Single and paired edits to a nanobody against an acyl-CoA-binding protein

The target is the acyl-CoA-binding protein of Comamonadaceae.

Target sequence: MSDLNTAFEAAKEAALNMSERPDNQTLLKLYGLYKQGAHGDNNEPKPGFTDFVASAKWNAWNQCKGMAQDDAKQQYIDMIQELL

Starting nanobody, numbered sequentially along the chain: QVQLVESGGGVVQTGDSLMLSCTVSGHTSSVKATGWFRQTPRKQREFVAAIDASGLLTIYGNSVKGRFTVSRDNAKNMVYLRMNSLKPEDTAVYFCAVALELSIGLRREGKYDYWGQGTQVTVSS

The two are predicted to dock like this:
Amino acid sequence: MSDLNTAFEAAKEAALNMSERPDNQTLLKLYGLYKQGAHGDNNEPKPGFTDFVASAKWNAWNQCKGMAQDDAKQQYIDMIQELL
Amino acid sequence: QVQLVESGGGVVQTGDSLMLSCTVSGHTSSVKATGWFRQTPRKQREFVAAIDASGLLTIYGNSVKGRFTVSRDNAKNMVYLRMNSLKPEDTAVYFCAVALELSIGLRREGKYDYWGQGTQVTVSS
């Protein structure tokens, strides 16, 4: 496993252990970067407007579209390191 | 049960470098992060740096970023703090501490479960 992937998994572990919850905008940005790093571009259909949580998550991932997976992993790691 | 011993403190001059060591013993497999804190007589304990068990996630306090480097050697169960470009304001007792959980908030001393006794660093003008 590369150092980048090892750091990405450690950052994910830290994010699961939040005793201090960041604001919702921060959580959505972390979600989008995580999905882009793990899966690449969002190619899923947009949810219906009435499902506000699913729409926010879809949009957060979609805002990362075109970012290379390794760049998204690095940005996720950097953002988690600032929150640590 | 985890025990920590700091070493490498001493008296140096402004601009010098110094490396502190933290030797971690006991139930070391449970350690998820190691942090460095420092204490002056007139101020609250200040976060300096932390490193996760993999060695790949590091955090630095704003006053030391770019000058200090935290690292680890897992084969020796040691964590290091290399301090470059030392200033008189870096004078303090330096403590290492261990967290059993990798979590958001590692800049806070309350996240750390075991503490060393501290080592004095004095930086002369």

All structures and effects on binding described here are computed predictions, plausible estimates rather than measurements.

1. The first design pairs L57A in CDR2 with R107F in CDR3 and is predicted to be severely damaging relative to its parent, the starting nanobody. In the parent, Leu57 rests against target Ala10, Gln81 and Leu84, and Arg107 also meets Leu84. The variant cannot be placed reliably. Lost hydrophobic bulk at position 57 is a plausible cause, but the edits cannot be separated.

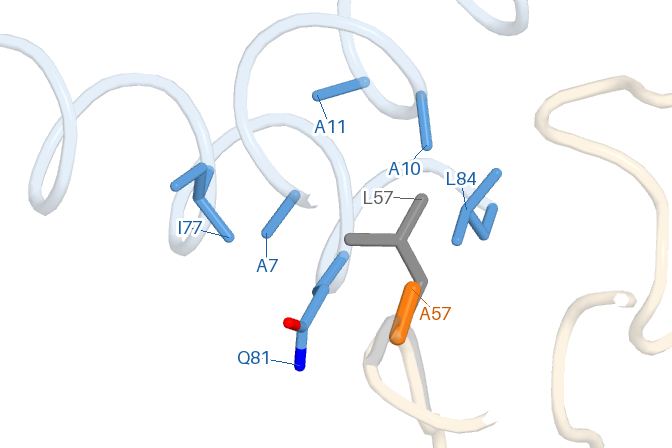
L57A near target Ala10, Gln81 and Leu84, with the old side chain gray, the new one orange and target residues blue. Here and below, any dashes link polar atoms that lie close in one sampled model; the description keeps to bonds found in a majority of the models.

2. Combining L102D and R108S in CDR3 is also predicted to be highly damaging. Binder Leu102 normally covers target Ala10, Glu13 and Ala14, while binder Arg108 forms a salt bridge with target Glu20. No dependable pose emerges, and either a carboxylate on that largely nonpolar patch or the missing positive charge could be responsible.

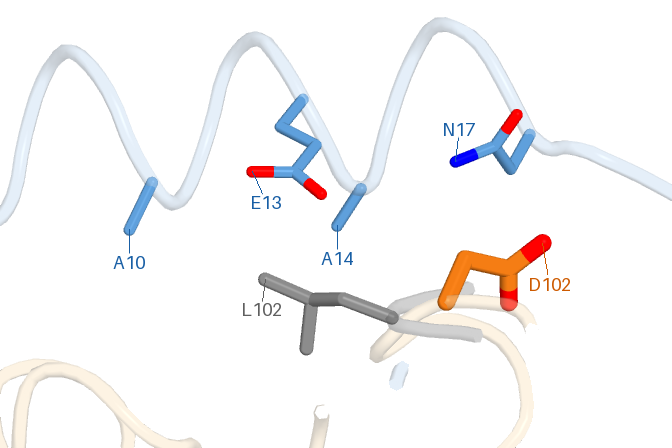
L102D beside target Ala10, Glu13, Ala14 and Asn17.

3. For L102R alone, the predicted effect is damaging. Arg102 still reaches target Ala14 and Asn17 and gains backbone hydrogen bonding to Ser19, but leaves Ala10 and Glu13. The salt bridge from binder Lys32 to target Glu13 also disappears. Arginine's aliphatic stem may be only a partial substitute for leucine.

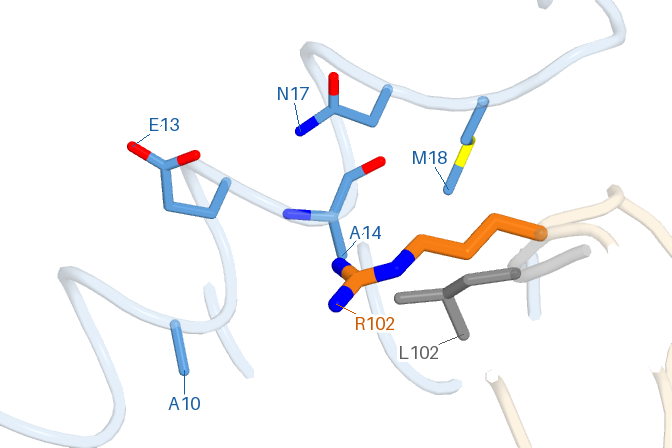
L102R with target Ala10, Glu13, Ala14, Asn17 and Met18.

4. The CDR3 edit I104F is predicted to be tolerated, with no clear gain, so the parent stays. Ile104 touches target Ala14, Met18, Ile80 and Leu83. The phenyl ring keeps Met18 and Leu83 but exchanges the others for Glu20 and Pro22 in the target's loop, suggesting that this area accepts hydrophobic side chains of different shapes.

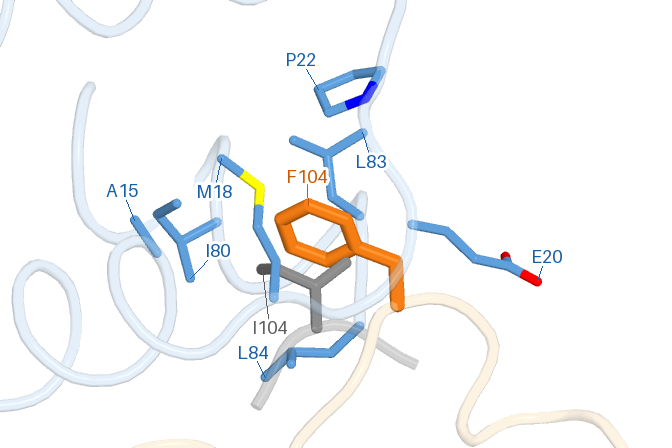
I104F among target Met18, Glu20, Pro22, Ile80 and Leu83.

5. S103K, also in CDR3, is predicted to be advantageous, and this design becomes the parent. Ser103 lies against target Asn17, whereas Lys103 only grazes target Ser19, Glu20 and Leu84. The nanobody shifts, bringing its Leu56 onto target Ala10, its Leu57 onto target Ala11 and its Glu101 into a hydrogen bond with target Ser19. In exchange, binder Lys32 loses its salt bridge and Leu56 leaves target Asp3 and Ala7. The benefit probably owes more to this repositioning than to the lysine's own contacts.

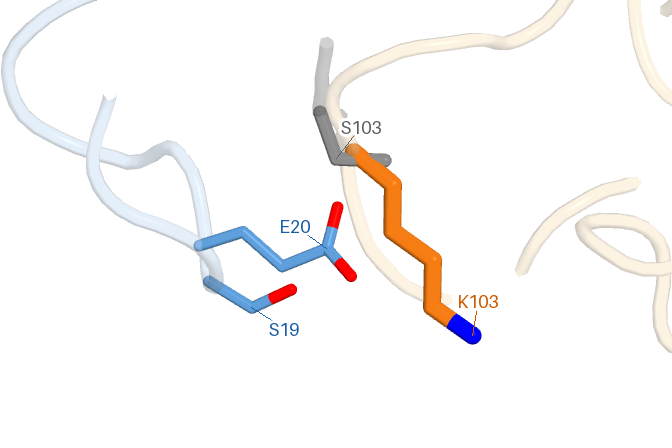
S103K next to target Ser19 and Glu20.

6. Reversing a CDR3 charge with E101K is predicted to be neutral, and the edit is not kept. Lys101 remains against target Ser19 but lacks the hydrogen bond that glutamate makes there. Neither that bond nor the negative charge appears essential.

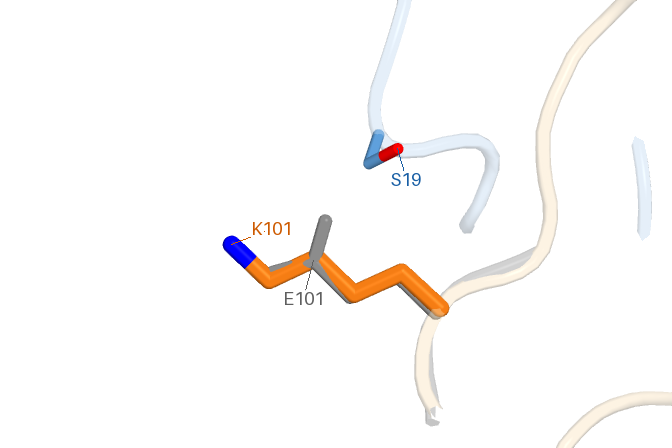
E101K alongside target Ser19.

7. In CDR2, L57H is predicted to be severely damaging. The parent's Leu57 sits on target Ala10, Ala11 and Leu84, and the histidine variant has no trustworthy pose. These target side chains offer no hydrogen-bonding partner, so burying a polar imidazole among them is likely to be costly.

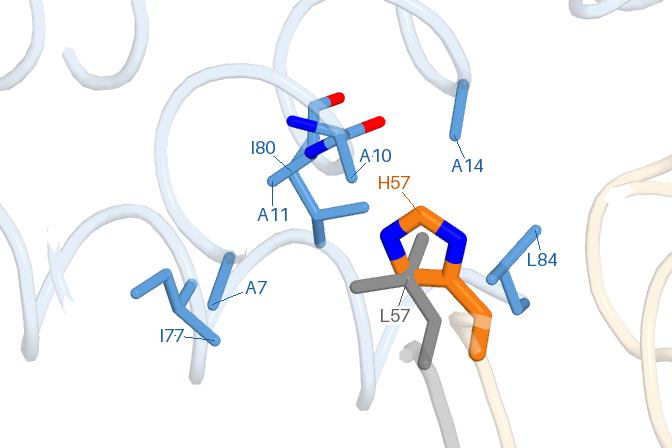
L57H amid target Ala10, Ala11, Ala14, Ile80 and Leu84.

8. Adding a CDR3 side chain through G105L is predicted to be damaging. Like glycine, Leu105 hydrogen-bonds backbone to backbone with target Leu83. Despite some added packing elsewhere, binder Ile104 loses its backbone hydrogen bond to target Glu20, and binder Arg107 releases the backbone of target Glu82 and Leu84. The bulk may disturb neighbouring residues in this version of the loop.

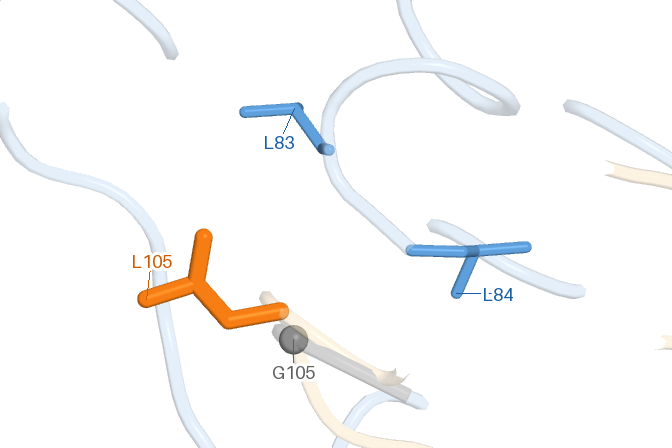
G105L beside target Leu83 and Leu84.

9. G105M likewise has a damaging predicted effect. The backbone bond to target Leu83 survives, but binder Ile104 again loses its hydrogen bond to target Glu20 and now also leaves target Pro22. The loss shared with the leucine variant suggests that position 105 matters through its influence on residue 104.

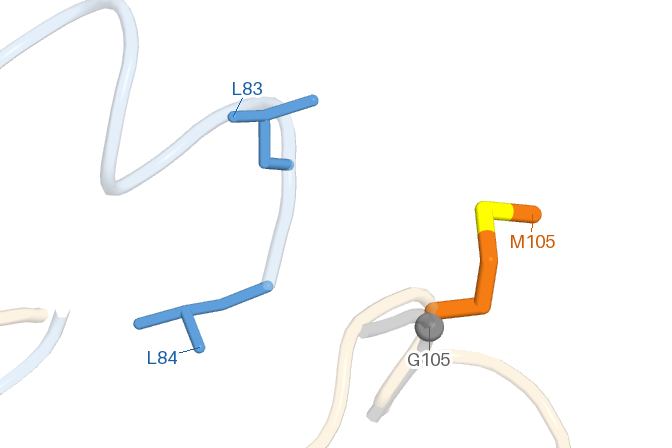
G105M beside target Leu83 and Leu84.

10. At the next CDR3 position, L106S is predicted to be highly damaging. Ser106 still touches target Leu84, as leucine does, and even adds a hydrogen bond between their backbones. However, binder Ile59 leaves target Gln81, and hydrogen bonds from binder Ile104 to target Glu20 and from binder Arg107 to target Glu82 vanish. Leucine's bulk probably both covers Leu84 and supports the loop.

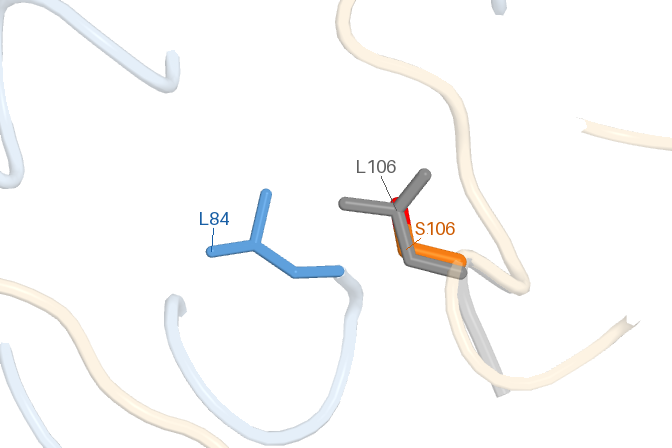
L106S next to target Leu84.

11. The prediction for L102K in CDR3 is that it is severely damaging. In the current parent, Leu102 contacts target Ala14 and Leu84 while its backbone pairs with that of target Ser19. The lysine variant cannot be positioned with confidence. Together with the aspartate and arginine designs, this suggests that the site disfavors charge of either sign.

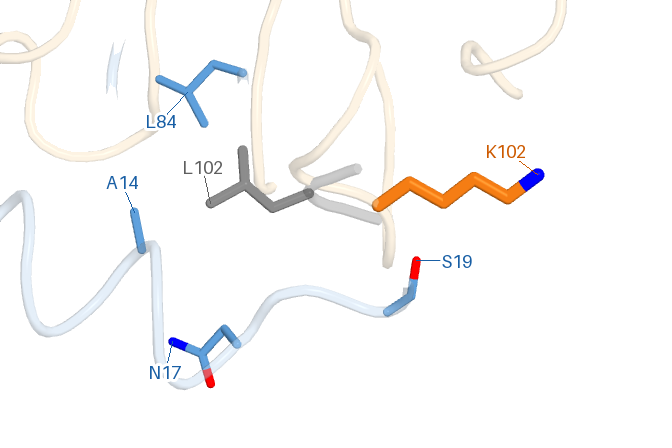
L102K among target Ala14, Asn17, Ser19 and Leu84.

12. R107K, which preserves a positive charge in CDR3, is predicted to be damaging. Arg107 donates hydrogen bonds to the backbone of target Glu82 and Leu84, whereas Lys107 makes no persistent contact with the target. Lysine is shorter and lacks the branched guanidinium group, and charge alone is apparently insufficient here.

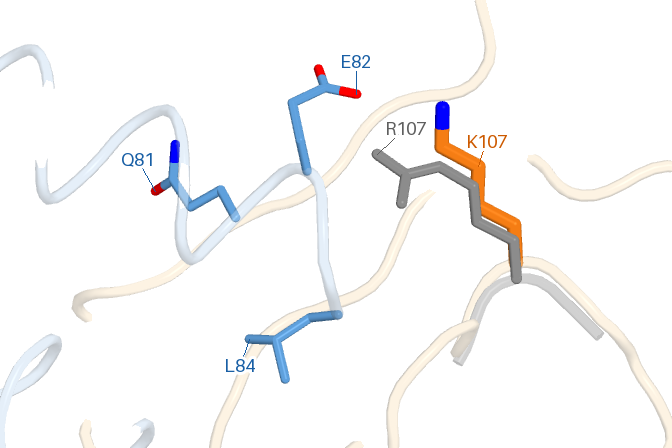
R107K near target Gln81, Glu82 and Leu84.

13. At the same position, R107Y is predicted to be tolerated, without displacing the parent. Tyr107 also lacks lasting target contacts, so the loss of arginine's hydrogen bonds cannot fully explain the lysine result. New packing of binder Leu102 on target Met18 and binder Lys103 on target Glu20 may compensate, although binder Ile59 leaves target Gln81.

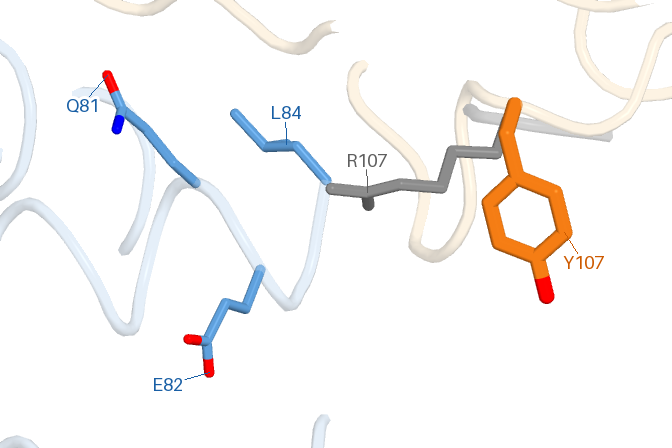
R107Y near target Gln81, Glu82 and Leu84.

14. The CDR2 edit I59S is predicted to be essentially neutral and is not carried forward. Ile59 leans on target Gln81 and Leu84, while serine keeps the Leu84 contact and hydrogen-bonds to the Gln81 backbone. Binder Leu56 moves from target Ala10 to Asp3 and Ala7, and binder Glu101 leaves target Ser19. The gains and losses seem to balance.

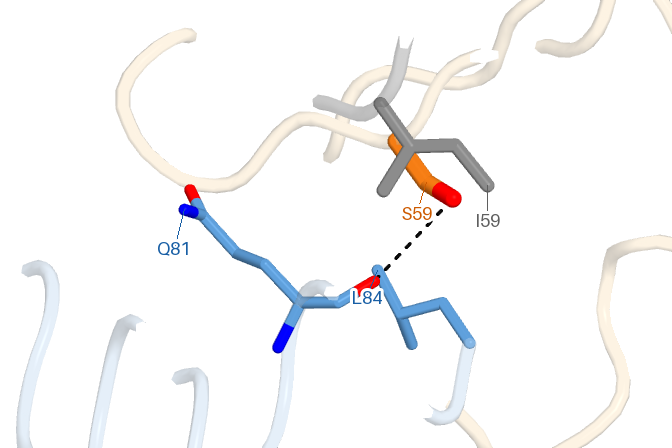
I59S with target Gln81 and Leu84.

15. Introducing proline into CDR2 with L57P is predicted to be highly damaging. Leucine covers target Ala10, Ala11 and Leu84, but the variant yields no credible complex. Proline has less reach and constrains the backbone. Like the histidine and alanine designs, it points to a need for a sizeable aliphatic side chain here.

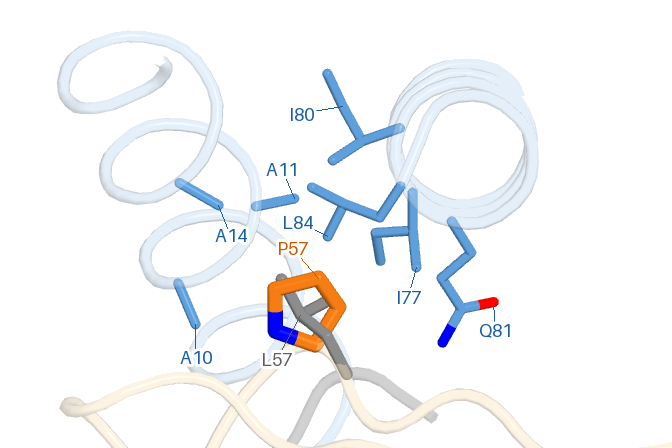
L57P amid target Ala10, Ala11, Ile77, Gln81 and Leu84.

16. Together, I104M and G105H in CDR3 are predicted to be advantageous, and both enter the parent. Met104 retains isoleucine's contacts with target Glu20 and Pro22, including the backbone hydrogen bond to Glu20, and adds target Leu83. His105 keeps glycine's backbone bond to Leu83. Binder Leu57 gains target Gln81 and binder Lys103 settles against target Glu20, although binder Arg107 releases target Glu82. Flexible methionine may let the loop accept a side chain at 105 without sacrificing the Glu20 bond, but neither edit can be credited alone.

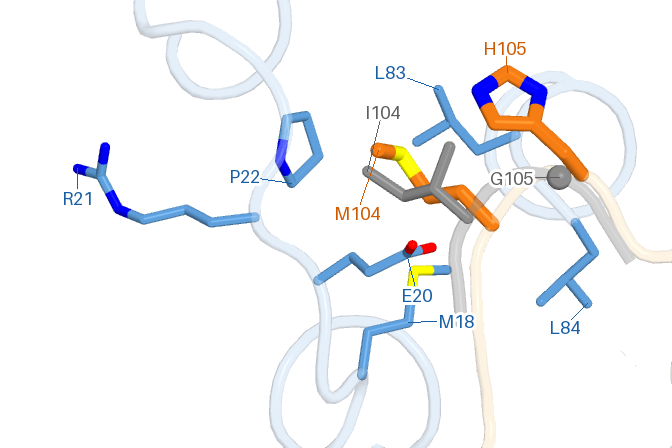
I104M and G105H with target Met18, Glu20, Pro22, Leu83 and Leu84.

17. S54V in CDR2 is predicted to be damaging relative to this new parent. Ser54 only brushes target Ala10, and Val54 has no consistent target contact. The contacts do not explain the result.

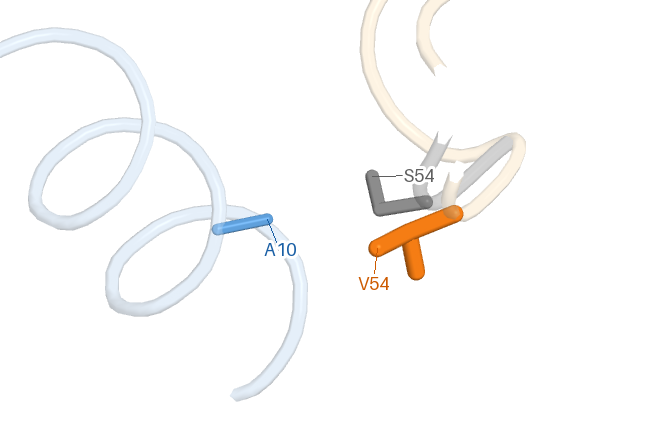
S54V near target Ala10.

18. With K103H in CDR3, the predicted effect is advantageous, and the edit is kept. Lys103 simply lies against target Glu20, whereas His103 preserves that contact and hydrogen-bonds to target Ser19 and Glu20. Binder Met104 also reaches target Met18, while binder Glu101 loses its hydrogen bond to Ser19. A compact ring able to donate and accept hydrogen bonds seems well matched to this polar loop.

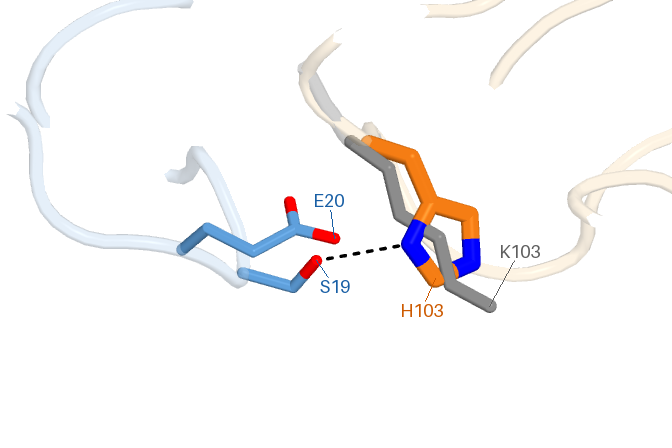
K103H next to target Ser19 and Glu20.

The best design overall is design 18, which differs from the start by S103H, I104M and G105H. These edits are together predicted to be strongly advantageous, and the interface is modelled with confidence.

Final sequence: QVQLVESGGGVVQTGDSLMLSCTVSGHTSSVKATGWFRQTPRKQREFVAAIDASGLLTIYGNSVKGRFTVSRDNAKNMVYLRMNSLKPEDTAVYFCAVALELHMHLRREGKYDYWGQGTQVTVSS

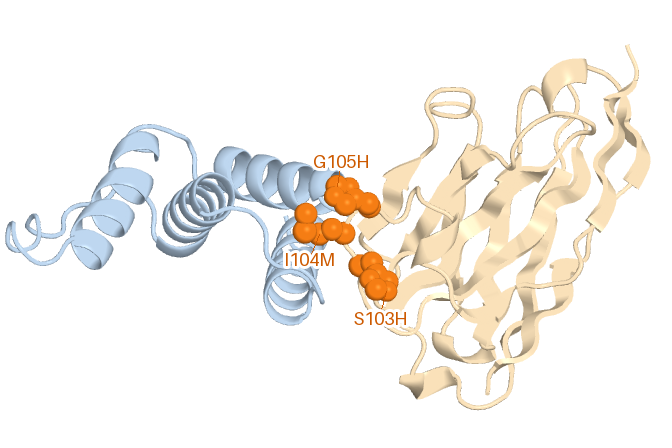
The final complex, with the target pale blue, the binder pale orange and side chains that differ from the start as orange spheres.

The predictions favor a binder that covers the target's alanine-rich helix face and terminal Leu84 with nonpolar side chains. Binder Leu57, Leu102 and Leu106 appear to carry this part of the interface and are best left as leucine, with Leu56, Thr58 and Ile59 supplying surrounding contacts. Against the target loop from Met18 to Pro22, they favor a hydrogen-bonding histidine at binder position 103 and a hydrophobic methionine at 104, the latter paired with histidine at 105. Backbone hydrogen bonds from binder positions 102, 104 and 105 to target Ser19, Glu20 and Leu83, respectively, seem worth preserving.

There is more freedom at binder positions 59, 101 and 107, which tolerate serine, lysine and tyrosine, respectively. The predictions argue against charge at 102, histidine or proline at 57, serine at 106, lysine at 107, valine at 54, and leucine or methionine at 105 while 104 remains isoleucine.